Designing a minibinder for peptide-methionine (R)-S-oxide reductase

The target is a protostome peptide-methionine (R)-S-oxide reductase, an enzyme that repairs oxidized methionine. The site combines a hydrophobic face of its N-terminal helix with loops bearing aromatic and charged side chains.

Target sequence: MNILRLVAEERERKKQQSASPEFRKLEEAASGKDKGVCPIRMEKERLRKSLTPVEYYVTQERGTERPFSGKHLREKGDGLYTCVVCDNTLFRSDQKFDTMCGWPAFSDVIAQGKVTLSKDMSHGSQRIEVSCSQCNAHVGHVFDDGPKPAKIRYCVNSASLDFKKHSTV

Starting binder, 73 residues: QKLSEEEKIELLKKLGYLAEDVMHMKHENGGKLTEKQKKAIRKAISKDILEKAKKGDEEALEWVEFLKEQVEQ

Predicted complex (target, then binder):
């Protein structure tokens, strides 16, 4: 029995114990269809030059950064997290919370429509992918194990984000 | 006998998603894996995945070591 079947079985059992209404709305909103195709060859060459290798791998190839390696994992400052590719604002610092998972976690997006949610069946697991709504850069996934009451956890890659610290007085 | 660039990317994505699943399971279980989960993870680190990781992709080997650490606790 592989881990993918085990994960699927555990998720079905957990559904009987109730995902939150908020998470169920995210599941319903998630598209099973491909997102719009990002970019032609010229745009990719520009991105390879402007992004670090890990940023390109994560945002453009839907990679996952190493756990516990991300520059924003331990960030505690007040500010906004923006898409590293197009500067779309995605999360506020007050939505960030600590986990033991090894990647940054947020309990909500900054506003409706700033991210796109898609069902992700690649590599045999069912996931809800989170991507930037402006440029389709991969950001991470959303899970149903976040803080009460919503139980939503956006598990995201630091490599998809820049942090814009609030001005100090 | 190195992997092609496309094969390396696909392997790294598979390993990264596997690690995310493992850490998600730990998170749901209060930071611990059950023996059933550990067994499944050991099986997911198949001989084929291990052989592909050994074909000169040090990053893939590091992902495999991370996964092994999770099951040994």

All structures and binding outcomes here are computed predictions, not measurements. Each mutant is built on the baseline, the best design so far, and compared with it. Swapped residues belong to the binder, and the partners they touch belong to the target.

Problem: A mutant has threonine in place of Asp21, phenylalanine in place of Met25 and glutamate in place of Lys36. Asp21 contacts target Val7 and Arg127, Met25 touches Ile3, and Lys36 grazes the N-terminal helix. Would ordering it give me a better binder?

Solution: Yes, it is predicted to bind better and becomes the baseline. Phe25 covers target Ile3, Leu6 and Val7, Thr21 meets Ile3, and Glu36 meets Met1 and Leu6. Broader hydrophobic coverage may explain the gain, though no swap is isolated.

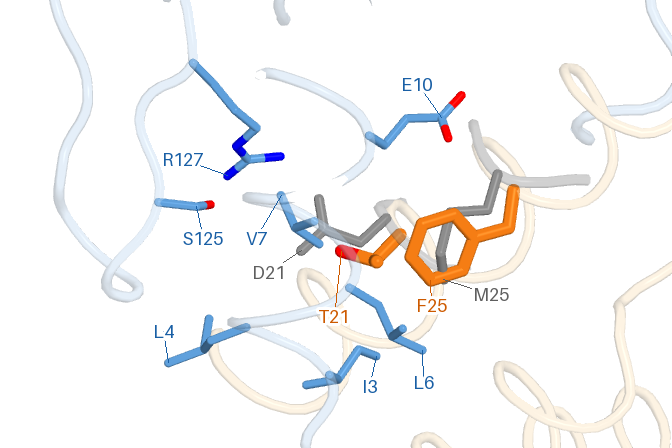
Phenylalanine for Met25 and threonine for Asp21 near target Ile3, Leu6 and Val7, with old side chains gray, new ones orange and target residues blue. In every panel, a dashed line is a polar contact in that particular model; the text follows the consensus of the predictions, so the two can differ.

Problem: His24 hydrogen-bonds to target Asp145. Does methionine in its place leave binding unchanged?

Solution: Yes, predicted binding is about the same, so the baseline stays. Met24 finds no steady partner, suggesting that the lost bond contributes little.

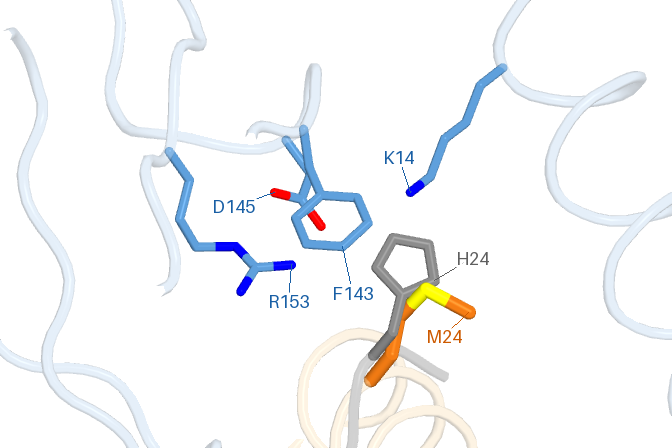
Methionine for His24 near target Phe143, Asp145 and Arg153.

Problem: Glu62, in the binder's fourth helix, forms a salt bridge with target Arg66. Is arginine in its place an upgrade?

Solution: No, it is a predicted sideways move. Arg62 rests against Arg66 despite their like charges. New packing elsewhere, including binder Glu59 against Arg66, may compensate.

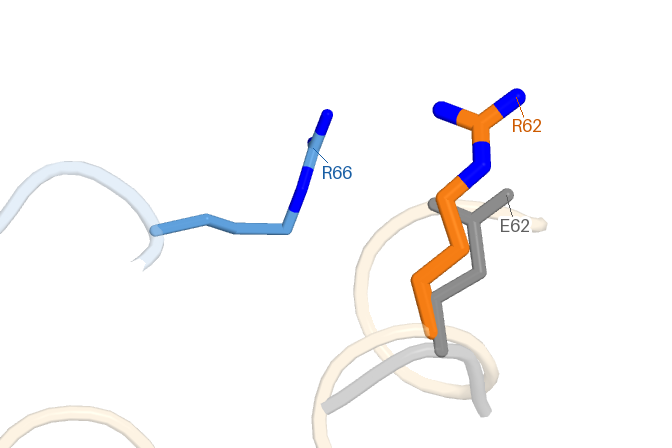
Arginine for Glu62 beside target Arg66.

Problem: Leu12, Lys14 and Ala19 lightly brush target Tyr57, His123 and Trp103, respectively. Would methionine in place of Leu12, leucine in place of Lys14 and tryptophan in place of Ala19 give me a better binder?

Solution: No, a far worse one is predicted. Leu14 reaches target Leu4 and Trp19 meets Pro67, Cys101 and Trp103, but binder Leu18 loses Ile3 and binder Glu20 loses Thr64. The bulky tryptophan might displace the helix, though any of the swaps could contribute.

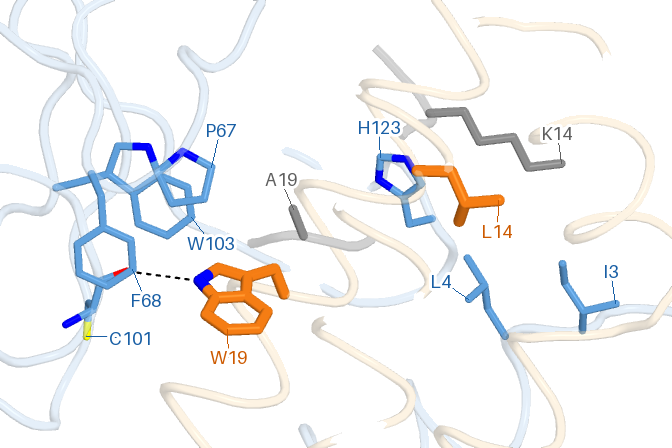
Tryptophan for Ala19 and leucine for Lys14 near target Leu4, Pro67 and Trp103.

Problem: Ile9 skims target Tyr57 and Glu61, Glu20 contacts Thr64, Trp103 and Arg127, and His24 bonds to Asp145. Do tyrosine in place of Ile9, isoleucine in place of Glu20 and glutamate in place of His24 leave binding unchanged?

Solution: No, predicted binding falls sharply. Tyr9 lies against Tyr57 and Glu61, Ile20 touches Thr64 and Arg127, and Glu24 takes over the Arg127 salt bridge. Losing Glu20's charge or adding an acid near Asp145 could be responsible.

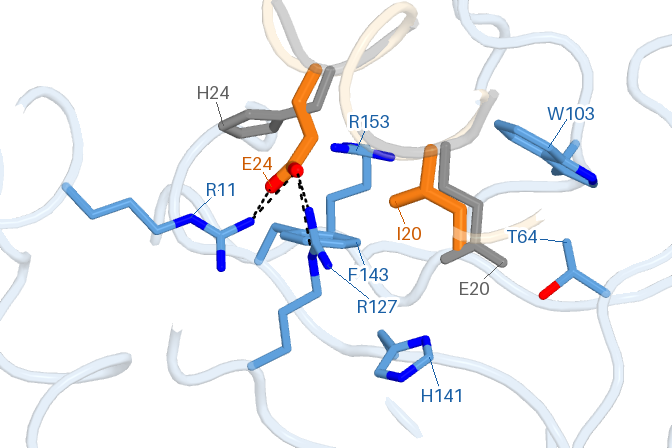
Isoleucine for Glu20 and glutamate for His24 near target Thr64, Arg127 and Phe143.

Problem: Phe25 covers target Ile3, Leu6 and Val7, while His27 touches Cys101 and bonds to Asp145's backbone. Is histidine in place of Phe25, with lysine in place of His27, an upgrade?

Solution: No, it is a large predicted downgrade. His25 touches Val7 and Arg11, leaving Ile3 and Leu6, while Lys27 reaches Arg153 but lacks the backbone bond. A polar ring probably suits the hydrophobic patch poorly, although both swaps may hurt.

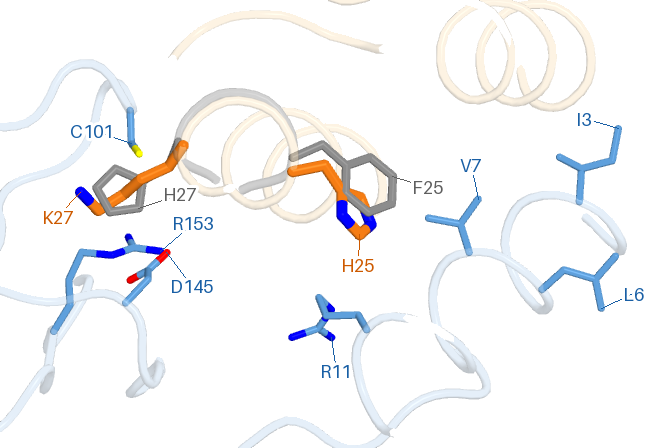
Histidine for Phe25 and lysine for His27 near target Ile3, Val7 and Asp145.

Problem: Lys13 contacts target Tyr57, Glu61 and Arg62. Glu28 pairs with target Lys14 but sits near the acids Glu10 and Asp145. Would histidine in place of Lys13 and arginine in place of Glu28 give me a better binder?

Solution: Yes, predicted binding improves, and both swaps join the baseline. His13 keeps Tyr57 and Glu61, while Arg28 forms salt bridges with target Glu10, Asp144 and Asp145. Matching this acidic patch is the likely benefit, though neither swap is tested alone.

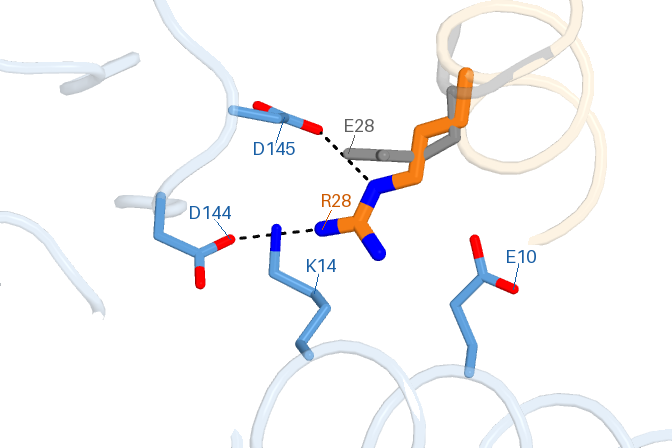
Arginine for Glu28 among target Glu10, Lys14, Asp144 and Asp145.

Problem: In the binder's second helix, Lys43 and Ala44 hardly reach target Met1 and Ile3. Do glutamate in place of Lys43 and aspartate in place of Ala44 leave binding unchanged?

Solution: Yes, modelled binding is essentially unchanged. Both acids hydrogen-bond to target Asn2, and Asp44 also bonds to Ile3's backbone. At a chain end, such bonds may merely replace bonds to water.

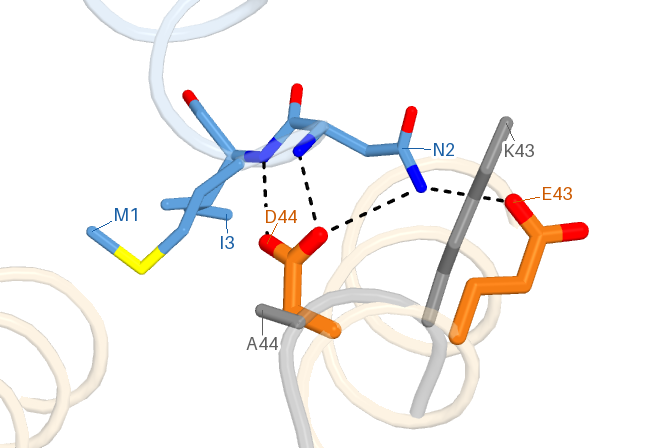
Glutamate for Lys43 and aspartate for Ala44 near target Met1, Asn2 and Ile3.

Problem: Gly16, in the binder's first helix, grazes target Thr64. Is aspartate in its place an upgrade?

Solution: No, it is a predicted downgrade, although Asp16 hydrogen-bonds to target Tyr57 and the Thr64 backbone. Confining a charge in a tight space may cost more than those bonds repay.

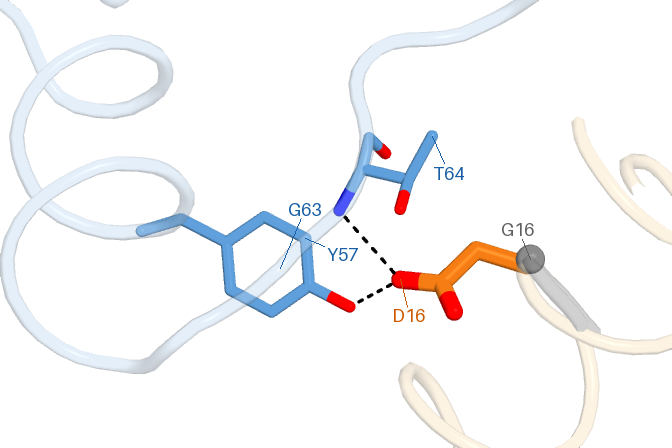
Aspartate for Gly16 near target Tyr57, Gly63 and Thr64.

Problem: Leu12 touches target Tyr57, Tyr17 contacts Leu4, His123, Ser125 and Arg127, and His27 contacts Cys101 and Asp145. Would histidine in place of Leu12, phenylalanine in place of Tyr17 and lysine in place of His27 give me a better binder?

Solution: No, a worse one is expected. His12 keeps Tyr57, but Phe17 loses Arg127 and, lacking a hydroxyl, the Ser125 hydrogen bond. Lys27 approaches positive Arg153, and binder Arg28 loses two salt bridges. Any of these could matter.

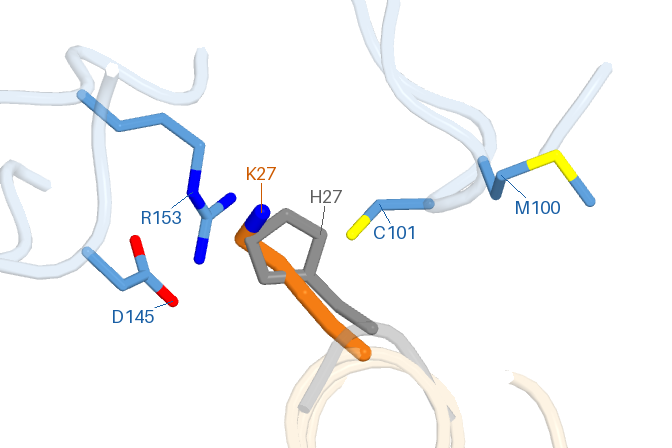
Lysine for His27 near target Cys101, Asp145 and Arg153.

Problem: His24 now hydrogen-bonds to target Asp145 and Arg153. Does methionine in its place leave this baseline's binding unchanged?

Solution: No, predicted binding goes up, and Met24 is carried forward. It settles against target Phe143, a suitable hydrophobic partner. The same swap is neutral before His13 and Arg28 arrive, so context matters: perhaps Arg28's hold on Asp145 frees position 24 for packing.

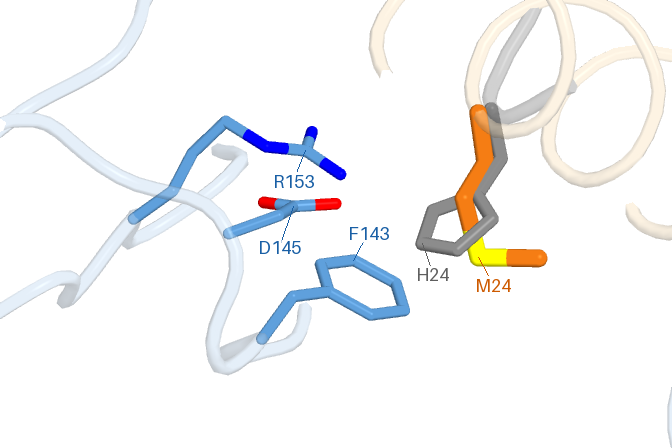
Methionine for His24 beside target Phe143, Asp145 and Arg153.

Problem: His27 lies against target Cys101, Asp145 and Arg153 and bonds to Asp145's backbone. Is lysine in its place, alone, an upgrade?

Solution: No, it is a computed downgrade. Lys27 keeps Cys101 and the bond but loses the other packing, and binder Met24 leaves Phe143. A compact, mostly neutral ring probably fits better beside Arg153.

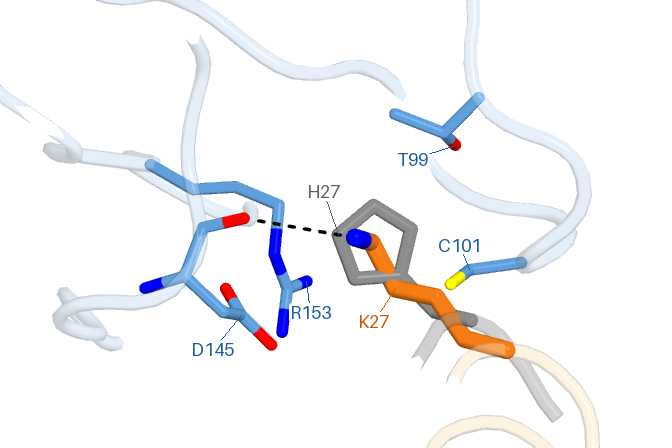
Lysine for His27 near target Thr99, Cys101, Asp145 and Arg153.

Problem: Gly16 and Ala44 only brush target Thr64 and Ile3. Would aspartate in place of each give me a better binder?

Solution: No, the prediction is a worse binder. Asp16 bonds to target Tyr57 and Thr64, and Asp44 to Asn2 and Ile3, while binder Trp63 loses Thr64. Asp16 is the likelier cause, given its effect alone.

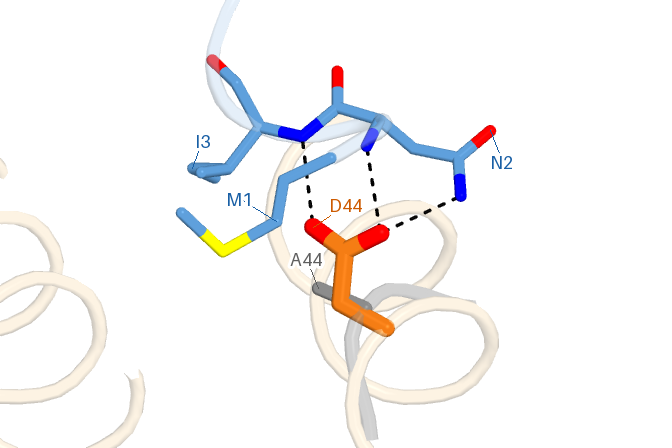
Aspartate for Ala44 near target Met1, Asn2 and Ile3.

Problem: Lys43 makes only glancing contact with target Met1. Does glutamate in its place leave binding unchanged?

Solution: Yes, predicted binding holds roughly level. Glu43 bonds to target Asn2, and binder Glu36 pairs with target Arg5, but these peripheral contacts seem to add little.

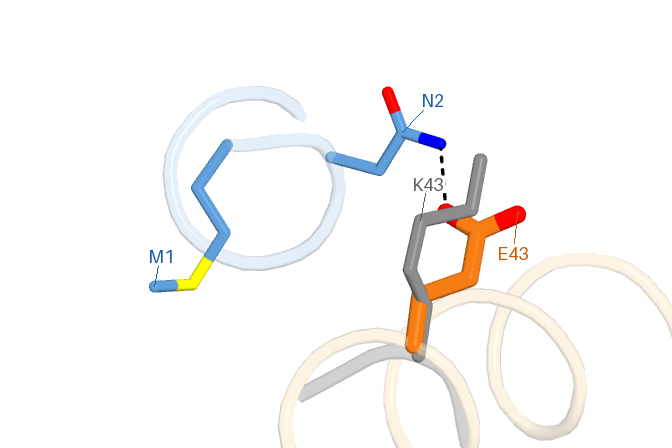
Glutamate for Lys43 near target Met1 and Asn2.

Problem: Gly16 skims target Thr64, Thr21 touches Ile3, and Trp63 spans Thr64 through Pro67. Is a mutant with aspartate in place of Gly16, glutamate in place of Thr21 and tyrosine in place of Trp63 an upgrade?

Solution: No, it is a modelled downgrade. Asp16 again bonds to Tyr57 and Thr64, Glu21 trades Ile3 for Val7 and an Arg127 salt bridge, and Tyr63 makes backbone bonds but covers less of the loop. Asp16 could account for the loss, leaving the other swaps' effects uncertain.

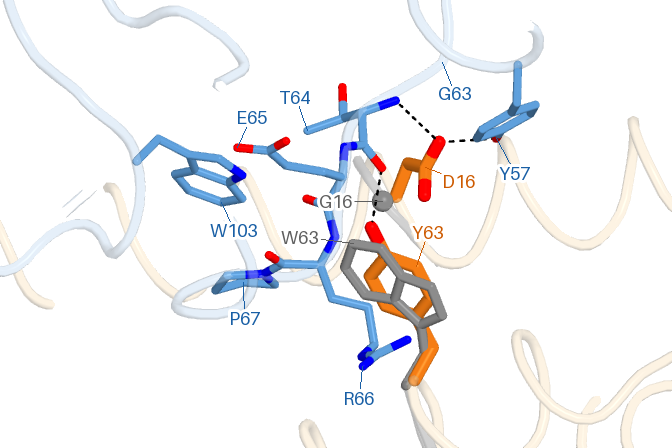
Tyrosine for Trp63 and aspartate for Gly16 near target Tyr57, Thr64 and Arg66.

Problem: Glu20 pairs with target Arg127 and touches Phe143, Met23 contacts Phe68, Cys101 and Trp103, and Ala40 meets Ile3 and Leu6. Would glycine in place of Glu20, tryptophan in place of Met23 and tyrosine in place of Ala40 give me a better binder?

Solution: No, a far worse one is predicted. The mutant cannot be placed reliably on the target, so contacts offer no explanation. Glycine removes a charge and may loosen the helix, while the large rings may not fit.

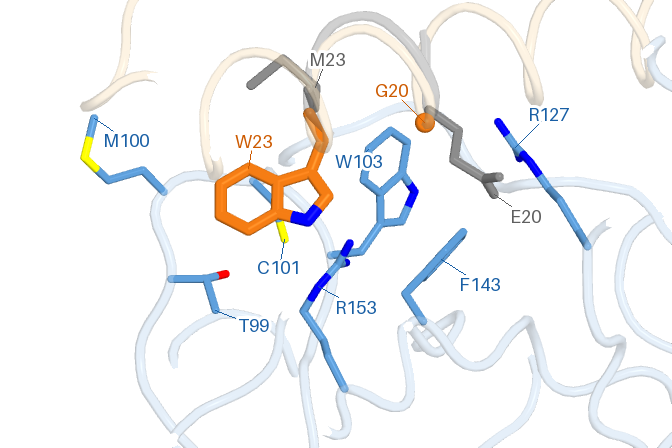
Tryptophan for Met23 and glycine for Glu20, with target Cys101, Trp103 and Arg127.

Problem: Lys39 has no steady partner, and Ala44 grazes target Ile3. Do glutamate in place of Lys39 and aspartate in place of Ala44 leave binding unchanged?

Solution: Yes, computed binding is about equal. Glu39 stays unengaged, and Asp44 bonds to target Asn2 and Ile3. Binder Thr21 loses Ile3, possibly offsetting any gain.

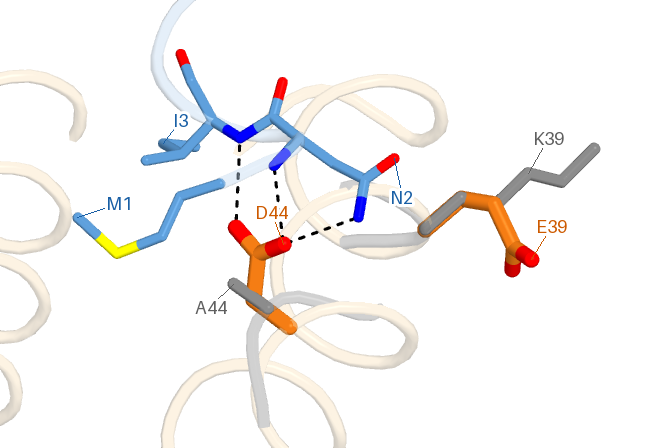
Aspartate for Ala44 and glutamate for Lys39, with target Met1, Asn2 and Ile3.

Problem: Gly16 still only brushes target Thr64. Is aspartate in its place an upgrade with Met24 present?

Solution: No, it is a large predicted downgrade. Asp16 bonds to Tyr57 and Thr64, but binder Tyr17, Glu20 and Trp63 lose target Leu4, Phe143 and Thr64, respectively. The added side chain may disturb the close fit, though the contacts do not explain why it fares worse alone than in combinations.

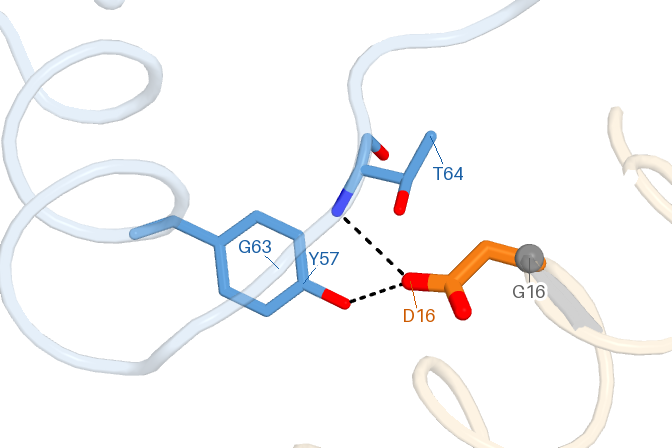
Aspartate for Gly16 beside target Tyr57, Gly63 and Thr64.

The best design carries His13, Thr21, Met24, Phe25, Arg28 and Glu36. It is predicted to bind far better than the start, with a confidently modelled interface.

Final sequence: QKLSEEEKIELLHKLGYLAETVMMFKHRNGGKLTEEQKKAIRKAISKDILEKAKKGDEEALEWVEFLKEQVEQ

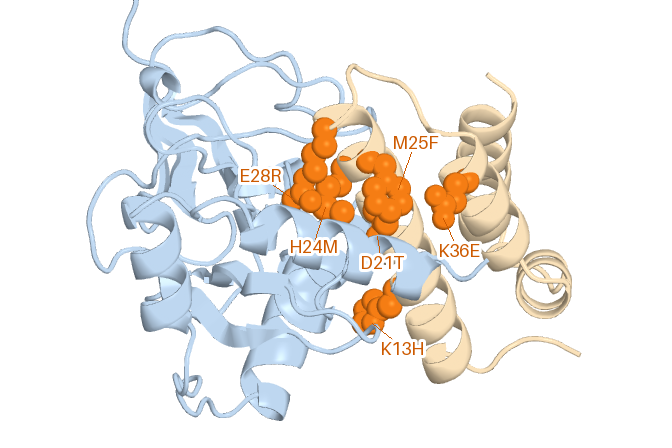
The final complex, with the target pale blue, the binder pale orange and side chains that differ from the start as orange spheres.

The predictions favor a binder whose first helix carries most of the interface. Target Ile3, Leu6 and Val7 suit nonpolar cover, supplied by binder Phe25 with Leu18, Thr21 and Ala40. Binder Met23 and Met24 provide flexible hydrophobic packing against the target's aromatic rings, while Trp63 and Phe66 cover the loop around target Pro67. Among polar positions, the favored design has Arg28 facing target Asp144 and Asp145, His27 beside target Arg153, Glu20 paired with target Arg127, and Tyr17 bonded to target Ser125. Several of these preferences rest only on contacts or combined swaps.

The predictions disfavor aspartate at binder position 16 and lysine at 27, and less certainly bulky rings at 19, 23 and 40 or a polar ring at 25. Acids at 39, 43 and 44 bring no expected gain. Overall, they favor close fit, hydrophobic coverage and a positive charge at the acidic patch over extra hydrogen bonds.